Q: A phenylalanine on one of the target's helices lies among several side chains of a 76-residue minibinder. The target is the Stage 0 sporulation protein A homolog from Eubacteriales, possibly just one domain of it.

Target sequence: MKLIICDDEKTAREWAERTVTAWSEARKEPLKLMTYPSAEAMLFDIENWSDADGLILDIEMGAMNGMALAKAIRLNDAHIPILFITGYEHFVFEGYDVGAVTYLLKPASESKLFTALDRVCAMSEKSKAVLLLEGKDAFEKVYLSDVIYLESHKHDTEVVTLKTQITINKGINQFESELSASGFCMPHRSYLVNIERISKITKTTVLMDGGHEIPIARGKWAQVNQCYLDYYRRGRNL

Starting binder: SNSFAFYRLRVPVREGGRVYPLRIIMLVETIDGVVTVMVFVKAAEFPSRRLIRRVVRRLLRERGVRPSRLRIRLVN

This is the structural model for those sequences.
């Protein structure tokens, strides 16, 4: 995990650095950590952190505040998870709708920062995860976030993405085994769906992004709903 | 309508027979017709403040930006 801390107050910055380091040790998560004392210093150095897995930003900073920094970052990268640490209960929600933003209110305890860091880690892993699909002549790389669902066809599985459909000579149960920890769920023996691509769950169907309807097998509705709720409770603050 | 723009520029400037490689960040925010511009200028060594202001005003003119409020900060 490559994490970036930006806070203009030395004591707060040092506390965050120690706490992220303790989190790395407690979770056995390899850590590369960079710190910046101002938003402008961070932006001038963008080449050295543009590959970061997560950003930890104070909102209340001097000449450039953390919200202005986040807006500038989002002009070029829509996906890096951002954890805001803020001293106020109010923050600009209306002008900045982000599925990849998490907020932590100061003063923050170590346990609350650990929980927030776990969320950042999960969001970063999901957004960058790839599926290598074995084709006839080469492997095809597909981002998991682009996969809508997989459908079983006898001995093959059709992988349906935002852009294309790929048929692989591999059983859907093997895919379910590989993807079960990656935010996928089986509403039906013939379908494996990406929870992040679910638009709506009815009693009998799962409506996916792009308008695809997936049947829910008899007796599976409660399990699908629980899988959906557990995923979003664990991975994002909506 | 409201807008936000971000520019990151490398601007070599000359003064007194010497070249100063400036790095410049400009943030341009328009809210209800009011244009607020924040500029950060980074260099190992700075030319005169007068030259820096002139360069910044030129960069804004080239981009069609007429600031209601302009702040320039030097960053070492």
């Amino acid at each position: 995990m490559k994490l970036i801390i930006c806070d203009d107050e030395k004591t707060a910055r040092e506390w965050a650095e120690r706490t992220v380091t303790a989190w790395s040790e407690a979770r056995k998560e390899p850590l590369k950590l960079m710190t910046y004392p101002s938003a402008e210093a961070m932006l001038f150095d963008i080449e050295n952190w543009s590959d970061a897995d997560g950003l930890i930003l104070d909102i209340e900073m001097g000449a450039m505040n953390g919200m202005a920094l986040a807006k500038a970052i989002r002009l070029n990268d829509a996906h890096i998870p951002i954890l805001f640490i803020t001293g106020y209960e109010h923050f600009v929600f209306e002008g900045y709708d982000v599925g990849a933003v998490t907020y932590l209110l100061k003063p923050a305890s170590e346990s609350k920062l650990f929980t927030a860091l776990d969320r950042v880690c999960a969001m970063s892993e999901k957004s960058k995860a790839v599926l290598l699909l074995e084709g006839k002549d080469a492997f095809e790389k597909v981002y998991l976030s682009d996969v809508i669902y997989l459908e079983s066809h006898k001995h093959d599985t059709e992988v349906v993405t935002l852009k294309t459909q790929i048929t692989i000579n591999k059983g859907i149960n093997q895919f379910e085994s590989e993807l079960s920890a990656s935010g996928f769920c089986m509403p039906h023996r013939s379908y494996l769906v990406n929870i992040e691509r679910i638009s709506k769950i009815t009693k009998t169907t799962v409506l996916m992004d792009g308008g695809h309807e997936i049947p829910i097998a008899r007796g599976k509705w409660a399990q699908v709903n629980q899988c959906y709720l557990d995923y979003y409770r664990r991975g994002r603050n909506l | 309508s409201n807008s936000f723009a971000f520019y990151r520029l490398r601007v070599p400037v000359r003064e007194g027979g010497r070249v100063y490689p400036l790095r410049i960040i400009m943030l341009v925010e328009t809210i209800d017709g009011v244009v607020t511009v924040m500029v950060f200028v980074k260099a190992a060594e700075f030319p005169s403040r007068r030259l820096i202001r002139r360069v910044v005003r030129r960069l804004l003119r080239e981009r069609g930006v007429r600031p209601s409020r302009l702040r320039i900060r030097l960053v070492n």

How do they meet?

A: That phenylalanine is the target's F44. Four binder strands cover it and a mostly helical patch that includes L43, M64, A72 and L75, along with the charged E40, E47 and K71. All structures and binding outcomes here come from computation, not experiment. Each trial alters the incumbent, the best design so far.

Q: The binder's E29, on strand 2, forms a salt bridge with the target's K71. What does E to L at position 29 do?

A: It ranks worse, and the complex has no reliable predicted arrangement. A greasy side chain may be ill suited beside a charged lysine, though that is only an inference.

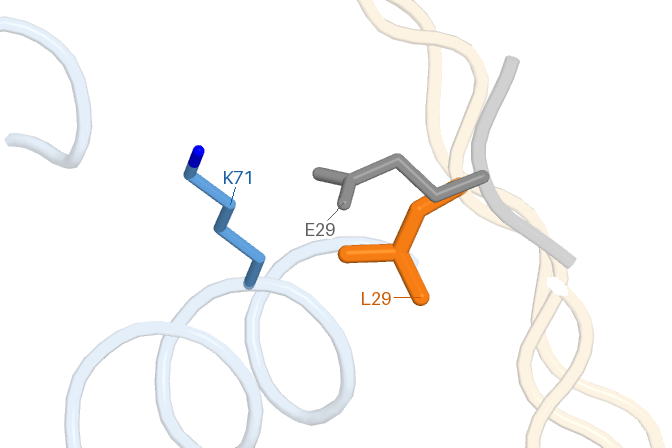
E to L at position 29 is shown with K71, with the old side chain gray, the new one orange and target residues blue. Each close-up shows one of several predicted models, with close polar atoms joined by dashes; only those that persist from model to model count as bonds in the text.

Q: On the same strand, R23 lies against the target's F44 and hydrogen-bonds to its backbone. What about R to V at position 23?

A: The ranking hardly moves, so the incumbent stays. Valine keeps the packing, while the binder's R8 picks up a hydrogen bond to the F44 backbone, perhaps compensating for the lost one.

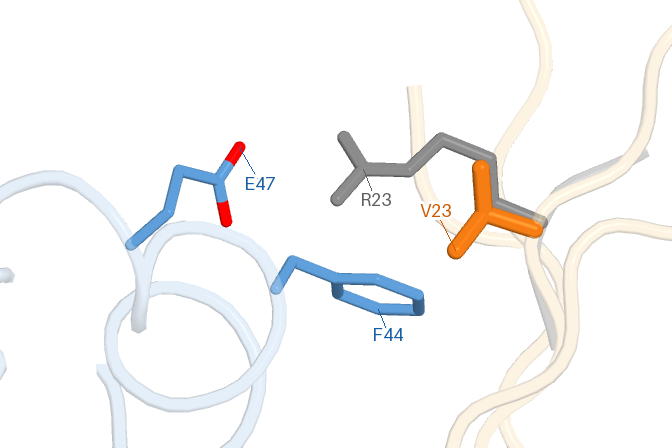
R to V at position 23 is shown with the target's F44 and E47.

Q: M38, on strand 3, only grazes A63 in a target loop. How does M to Q at position 38 fare?

A: It comes out ahead in the prediction and becomes the incumbent. Glutamine also just brushes A63, so the contacts do not explain the gain. A polar amide may suit this lightly contacted spot.

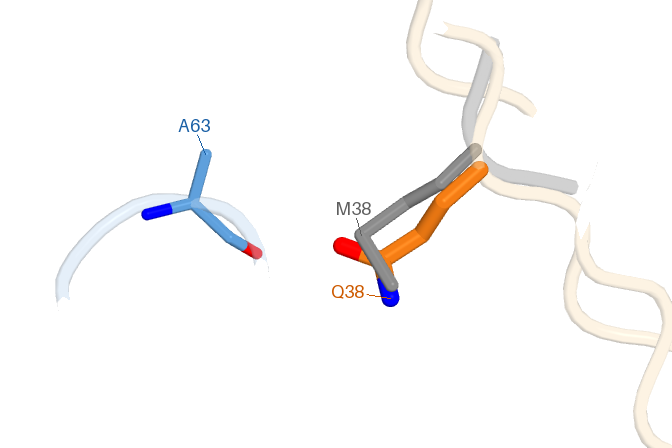
M to Q at position 38 is shown with the target's A63.

Q: R73, on strand 4, rests against the target's A63. What follows from R to Y at position 73?

A: Predicted binding is about the same, and the swap is not kept. Tyrosine also rests on A63, and the binder's Q38 gains a hydrogen bond to that residue's backbone. The positive charge seems dispensable.

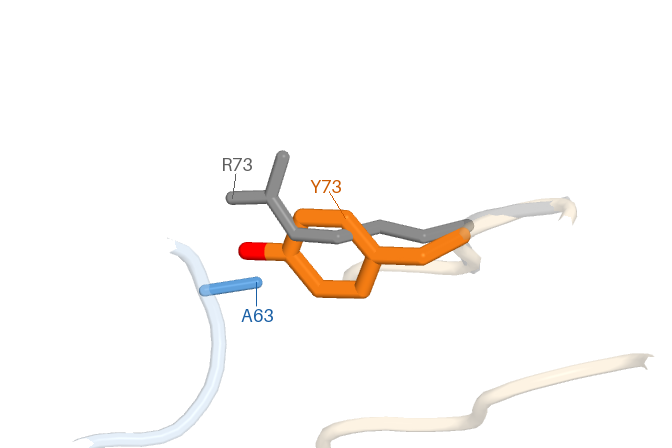
R to Y at position 73 is shown with the target's A63.

Q: F4, on strand 1, packs against the target's K71, A72 and L75. What happens with F to N at position 4?

A: This ranks far worse. Asparagine retains only L75, probably because a short polar group cannot cover the nonpolar surface of this helix as a ring does.

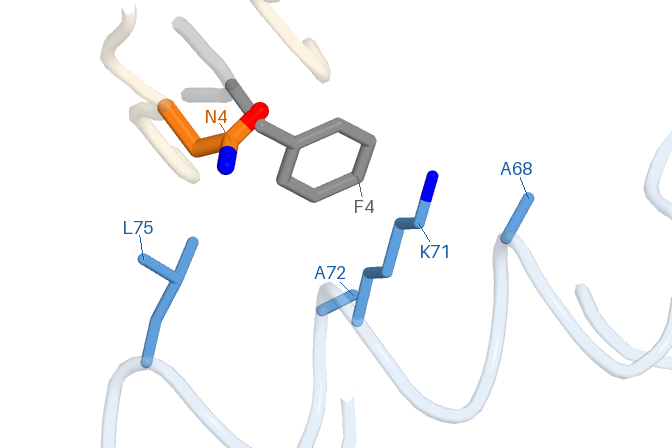
F to N at position 4 is shown with the target's A68, K71, A72 and L75.

Q: And F to M at position 4, replacing that same ring?

A: It is predicted to diminish binding sharply. Methionine touches only K71, although the binder's V75 gains contact with the target's F44. Hydrophobicity alone appears insufficient, and the broad, flat ring probably matters.

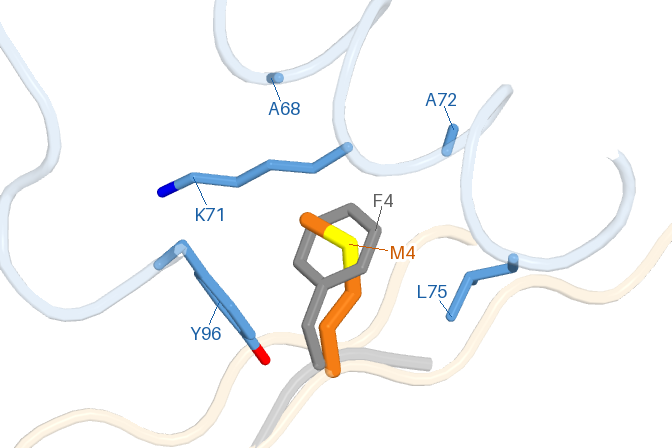
F to M at position 4 is shown with the target's A68, K71, A72, L75 and Y96.

Q: Nearby, the binder's F6 sits on the target's L43 and A72. What about F to K at position 6?

A: The variant comes out far behind in the prediction, with no dependable placement on the target. Putting a charge against those nonpolar side chains is likely costly, as is losing the ring.

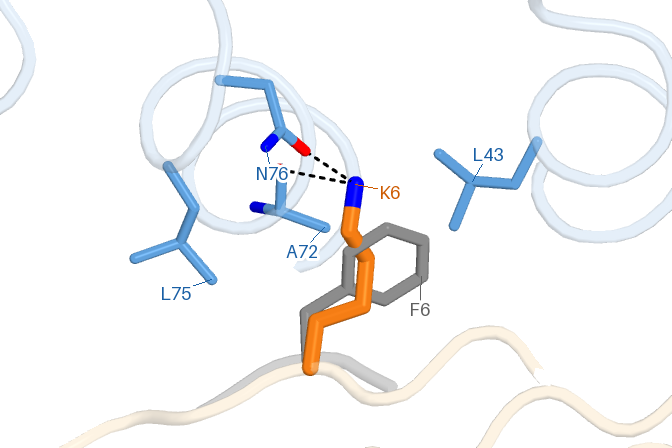
F to K at position 6 is shown with the target's L43, A72, L75 and N76.

Q: The incumbent's Q38 lightly touches the target's A63. How does Q to V at position 38 compare?

A: It ranks far worse. Valine makes no lasting contact with the target, but losing so faint a touch hardly explains the drop. Its branched, nonpolar shape may fit this position poorly.

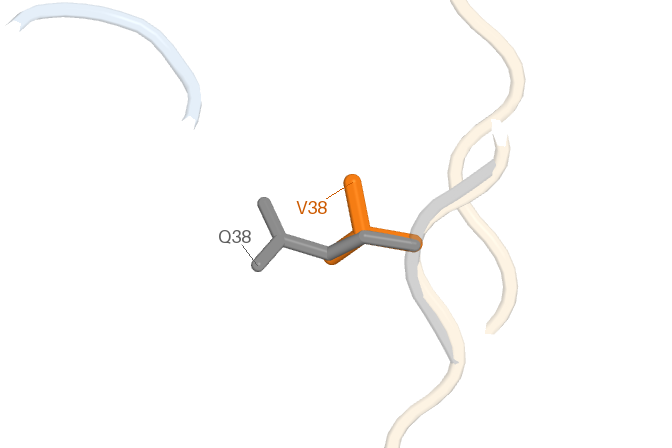
Q to V at position 38 is shown with the old binder laid onto the new pose and no target residue near enough to draw.

Q: R8, on strand 1, packs on the target's I46 and forms a salt bridge with E47. What does R to Y at position 8 bring?

A: The swap is predicted to boost binding and joins Q38 in the incumbent. Tyrosine gives up the salt bridge but keeps I46, packs on F44 and hydrogen-bonds to the F44 backbone. The binder's V75 also gains contact with F44. A ring tipped with a hydroxyl plausibly suits a spot offering both nonpolar surface and an accessible backbone.

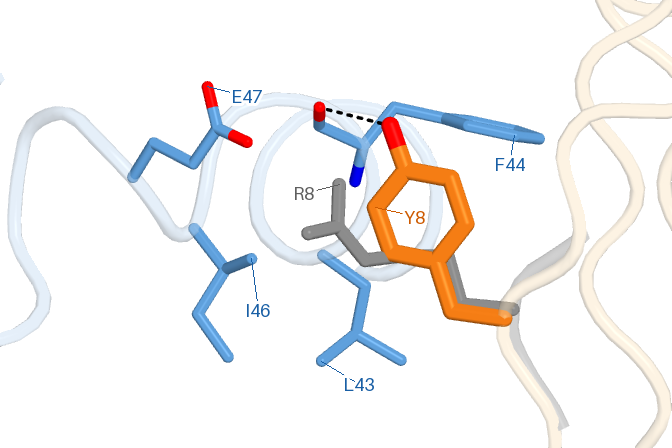
R to Y at position 8 is shown with the target's L43, F44, I46 and E47.

Q: R73 still leans on the target's A63. What about R to M at position 73?

A: It ranks level with the incumbent, which stays. Methionine barely reaches A63, and the binder's Q38 again bonds to that backbone. Position 73 appears tolerant.

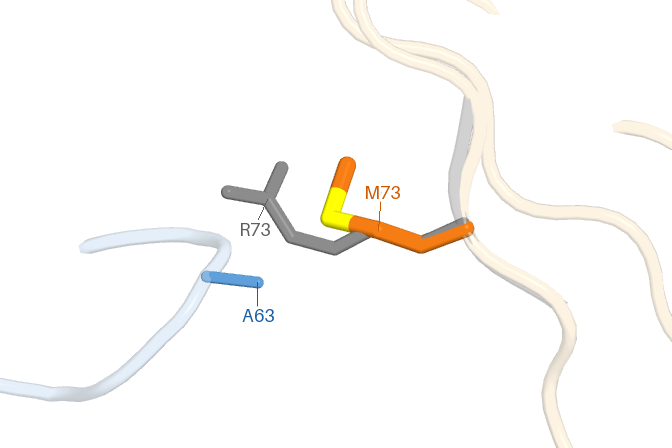
R to M at position 73 is shown with the target's A63.

Q: E29 still pairs with the target's K71. How does E to N at position 29 do?

A: The prediction is essentially unchanged, and glutamate stays. Asparagine has no stable target contact, while the binder's Q38 bonds to the A63 backbone. The salt bridge thus looks optional in this design, so leucine's earlier trouble may reflect its nonpolar character.

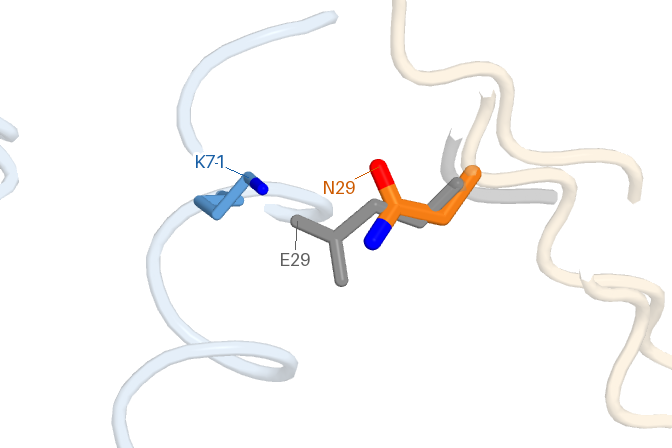
E to N at position 29 is shown with the target's K71.

Q: On strand 2, I24 skims the target's F44, and I25 packs on L43 and F44. What of I to W at position 24 together with I to Y at position 25?

A: The pair comes out far behind in the prediction, leaving the binder's position uncertain. Two bulky rings might crowd the interface or disturb the sheet, but neither swap can be blamed individually.

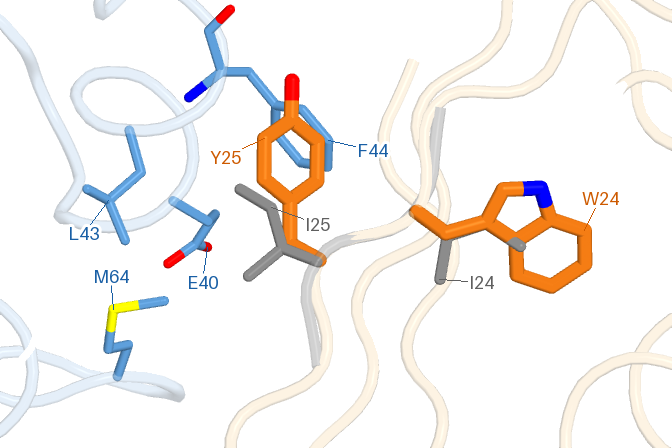
I to W at position 24 and I to Y at position 25 are laid onto the earlier design's pose, with the target's E40, L43, F44 and M64.

Q: The binder's F40, on strand 3, contacts the target's E40, F44, A63 and M64. What happens with F to E at position 40?

A: Predicted binding is greatly diminished. The glutamate keeps only F44, and the binder shifts. Its F4 leaves K71, A72 and L75 for M64, while its F6 gains packing on I46 and a backbone hydrogen bond to N76. The ring probably anchors the pose, and an acid may also be repelled by the target's E40.

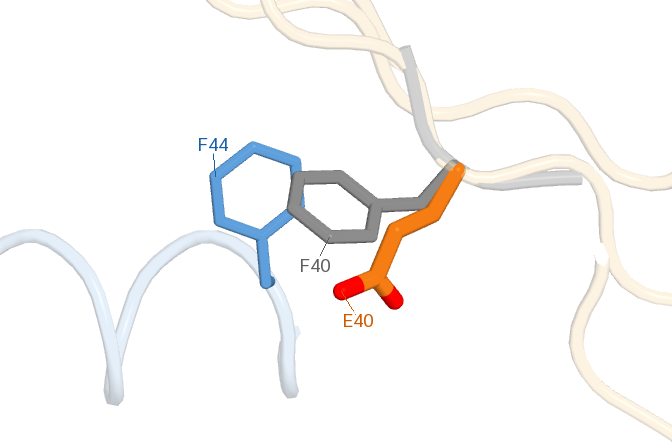
F to E at position 40 is shown with the target's F44, the old binder laid onto the new pose.

Q: V37, on strand 3, has no consistent target contact, and R73 packs on the target's A63. How about V to A at position 37 with R to Y at position 73?

A: Together they rank better, and both enter the incumbent. A37 makes no steady contact either, Y73 packs on A63, and the binder's Q38 hydrogen-bonds to the A63 backbone. That bond also appears in trials with no gain, so the contacts leave the improvement unexplained. Tyrosine alone is neutral in an earlier design, but alanine is never tested alone, so the credit stays with the pair.

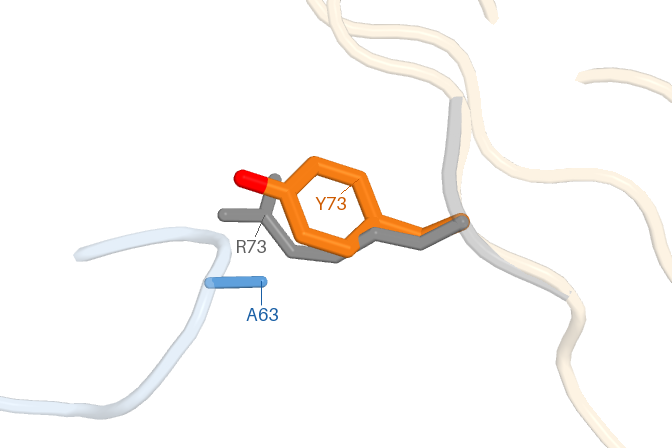
R to Y at position 73 is shown with the target's A63.

Q: With Q38 now bonded to the target's A63 backbone, what does Q to N at position 38 do?

A: It ranks about the same, and glutamine is retained. The shorter amide has no persistent target contact, suggesting that polarity matters more here than the hydrogen bond itself.

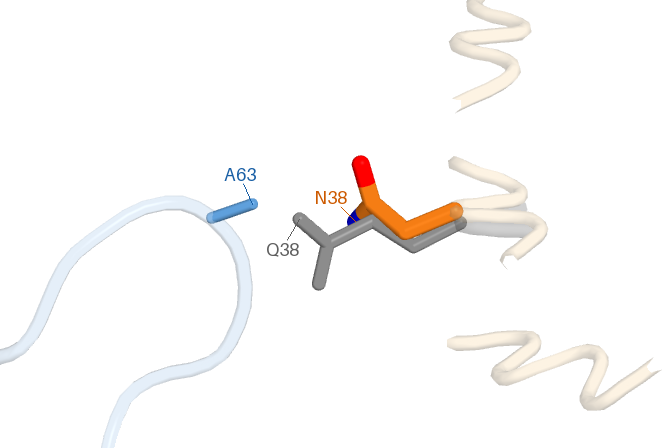
Q to N at position 38 is shown with the target's A63.

Q: Which design is best overall?

A: The one carrying Y8, A37, Q38 and Y73. It ranks far better than the start and has a confidently predicted interface, in which the binder's R10 now forms a salt bridge with the target's E47.

Final binder: SNSFAFYYLRVPVREGGRVYPLRIIMLVETIDGVVTAQVFVKAAEFPSRRLIRRVVRRLLRERGVRPSRLRIYLVN

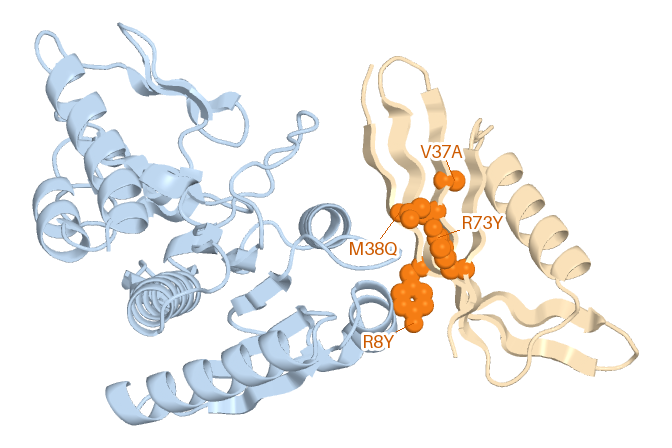
The final complex shows the target in pale blue, the binder in pale orange and the side chains that differ from the start as orange spheres.

Q: What does this target want from a binder?

A: The predictions favor phenylalanines at binder positions 4, 6 and 40: F4 over the target's K71, A72 and L75, F6 on L43 and A72, and F40 bridging F44 and the A63–M64 loop. They also favor tyrosine at position 8, offering the target's F44 both packing and a backbone hydrogen bond. The binder's I25 and L27 add nonpolar contact between these rings.

Polar side chains are preferred at binder positions 29 and 38, while 23 and 73 accept the alternatives tried. A37 is supported only alongside Y73. The predictions argue against charges at 6 or 40, asparagine or methionine at 4, leucine at 29, valine at 38, and bulky rings at 24 and 25 together.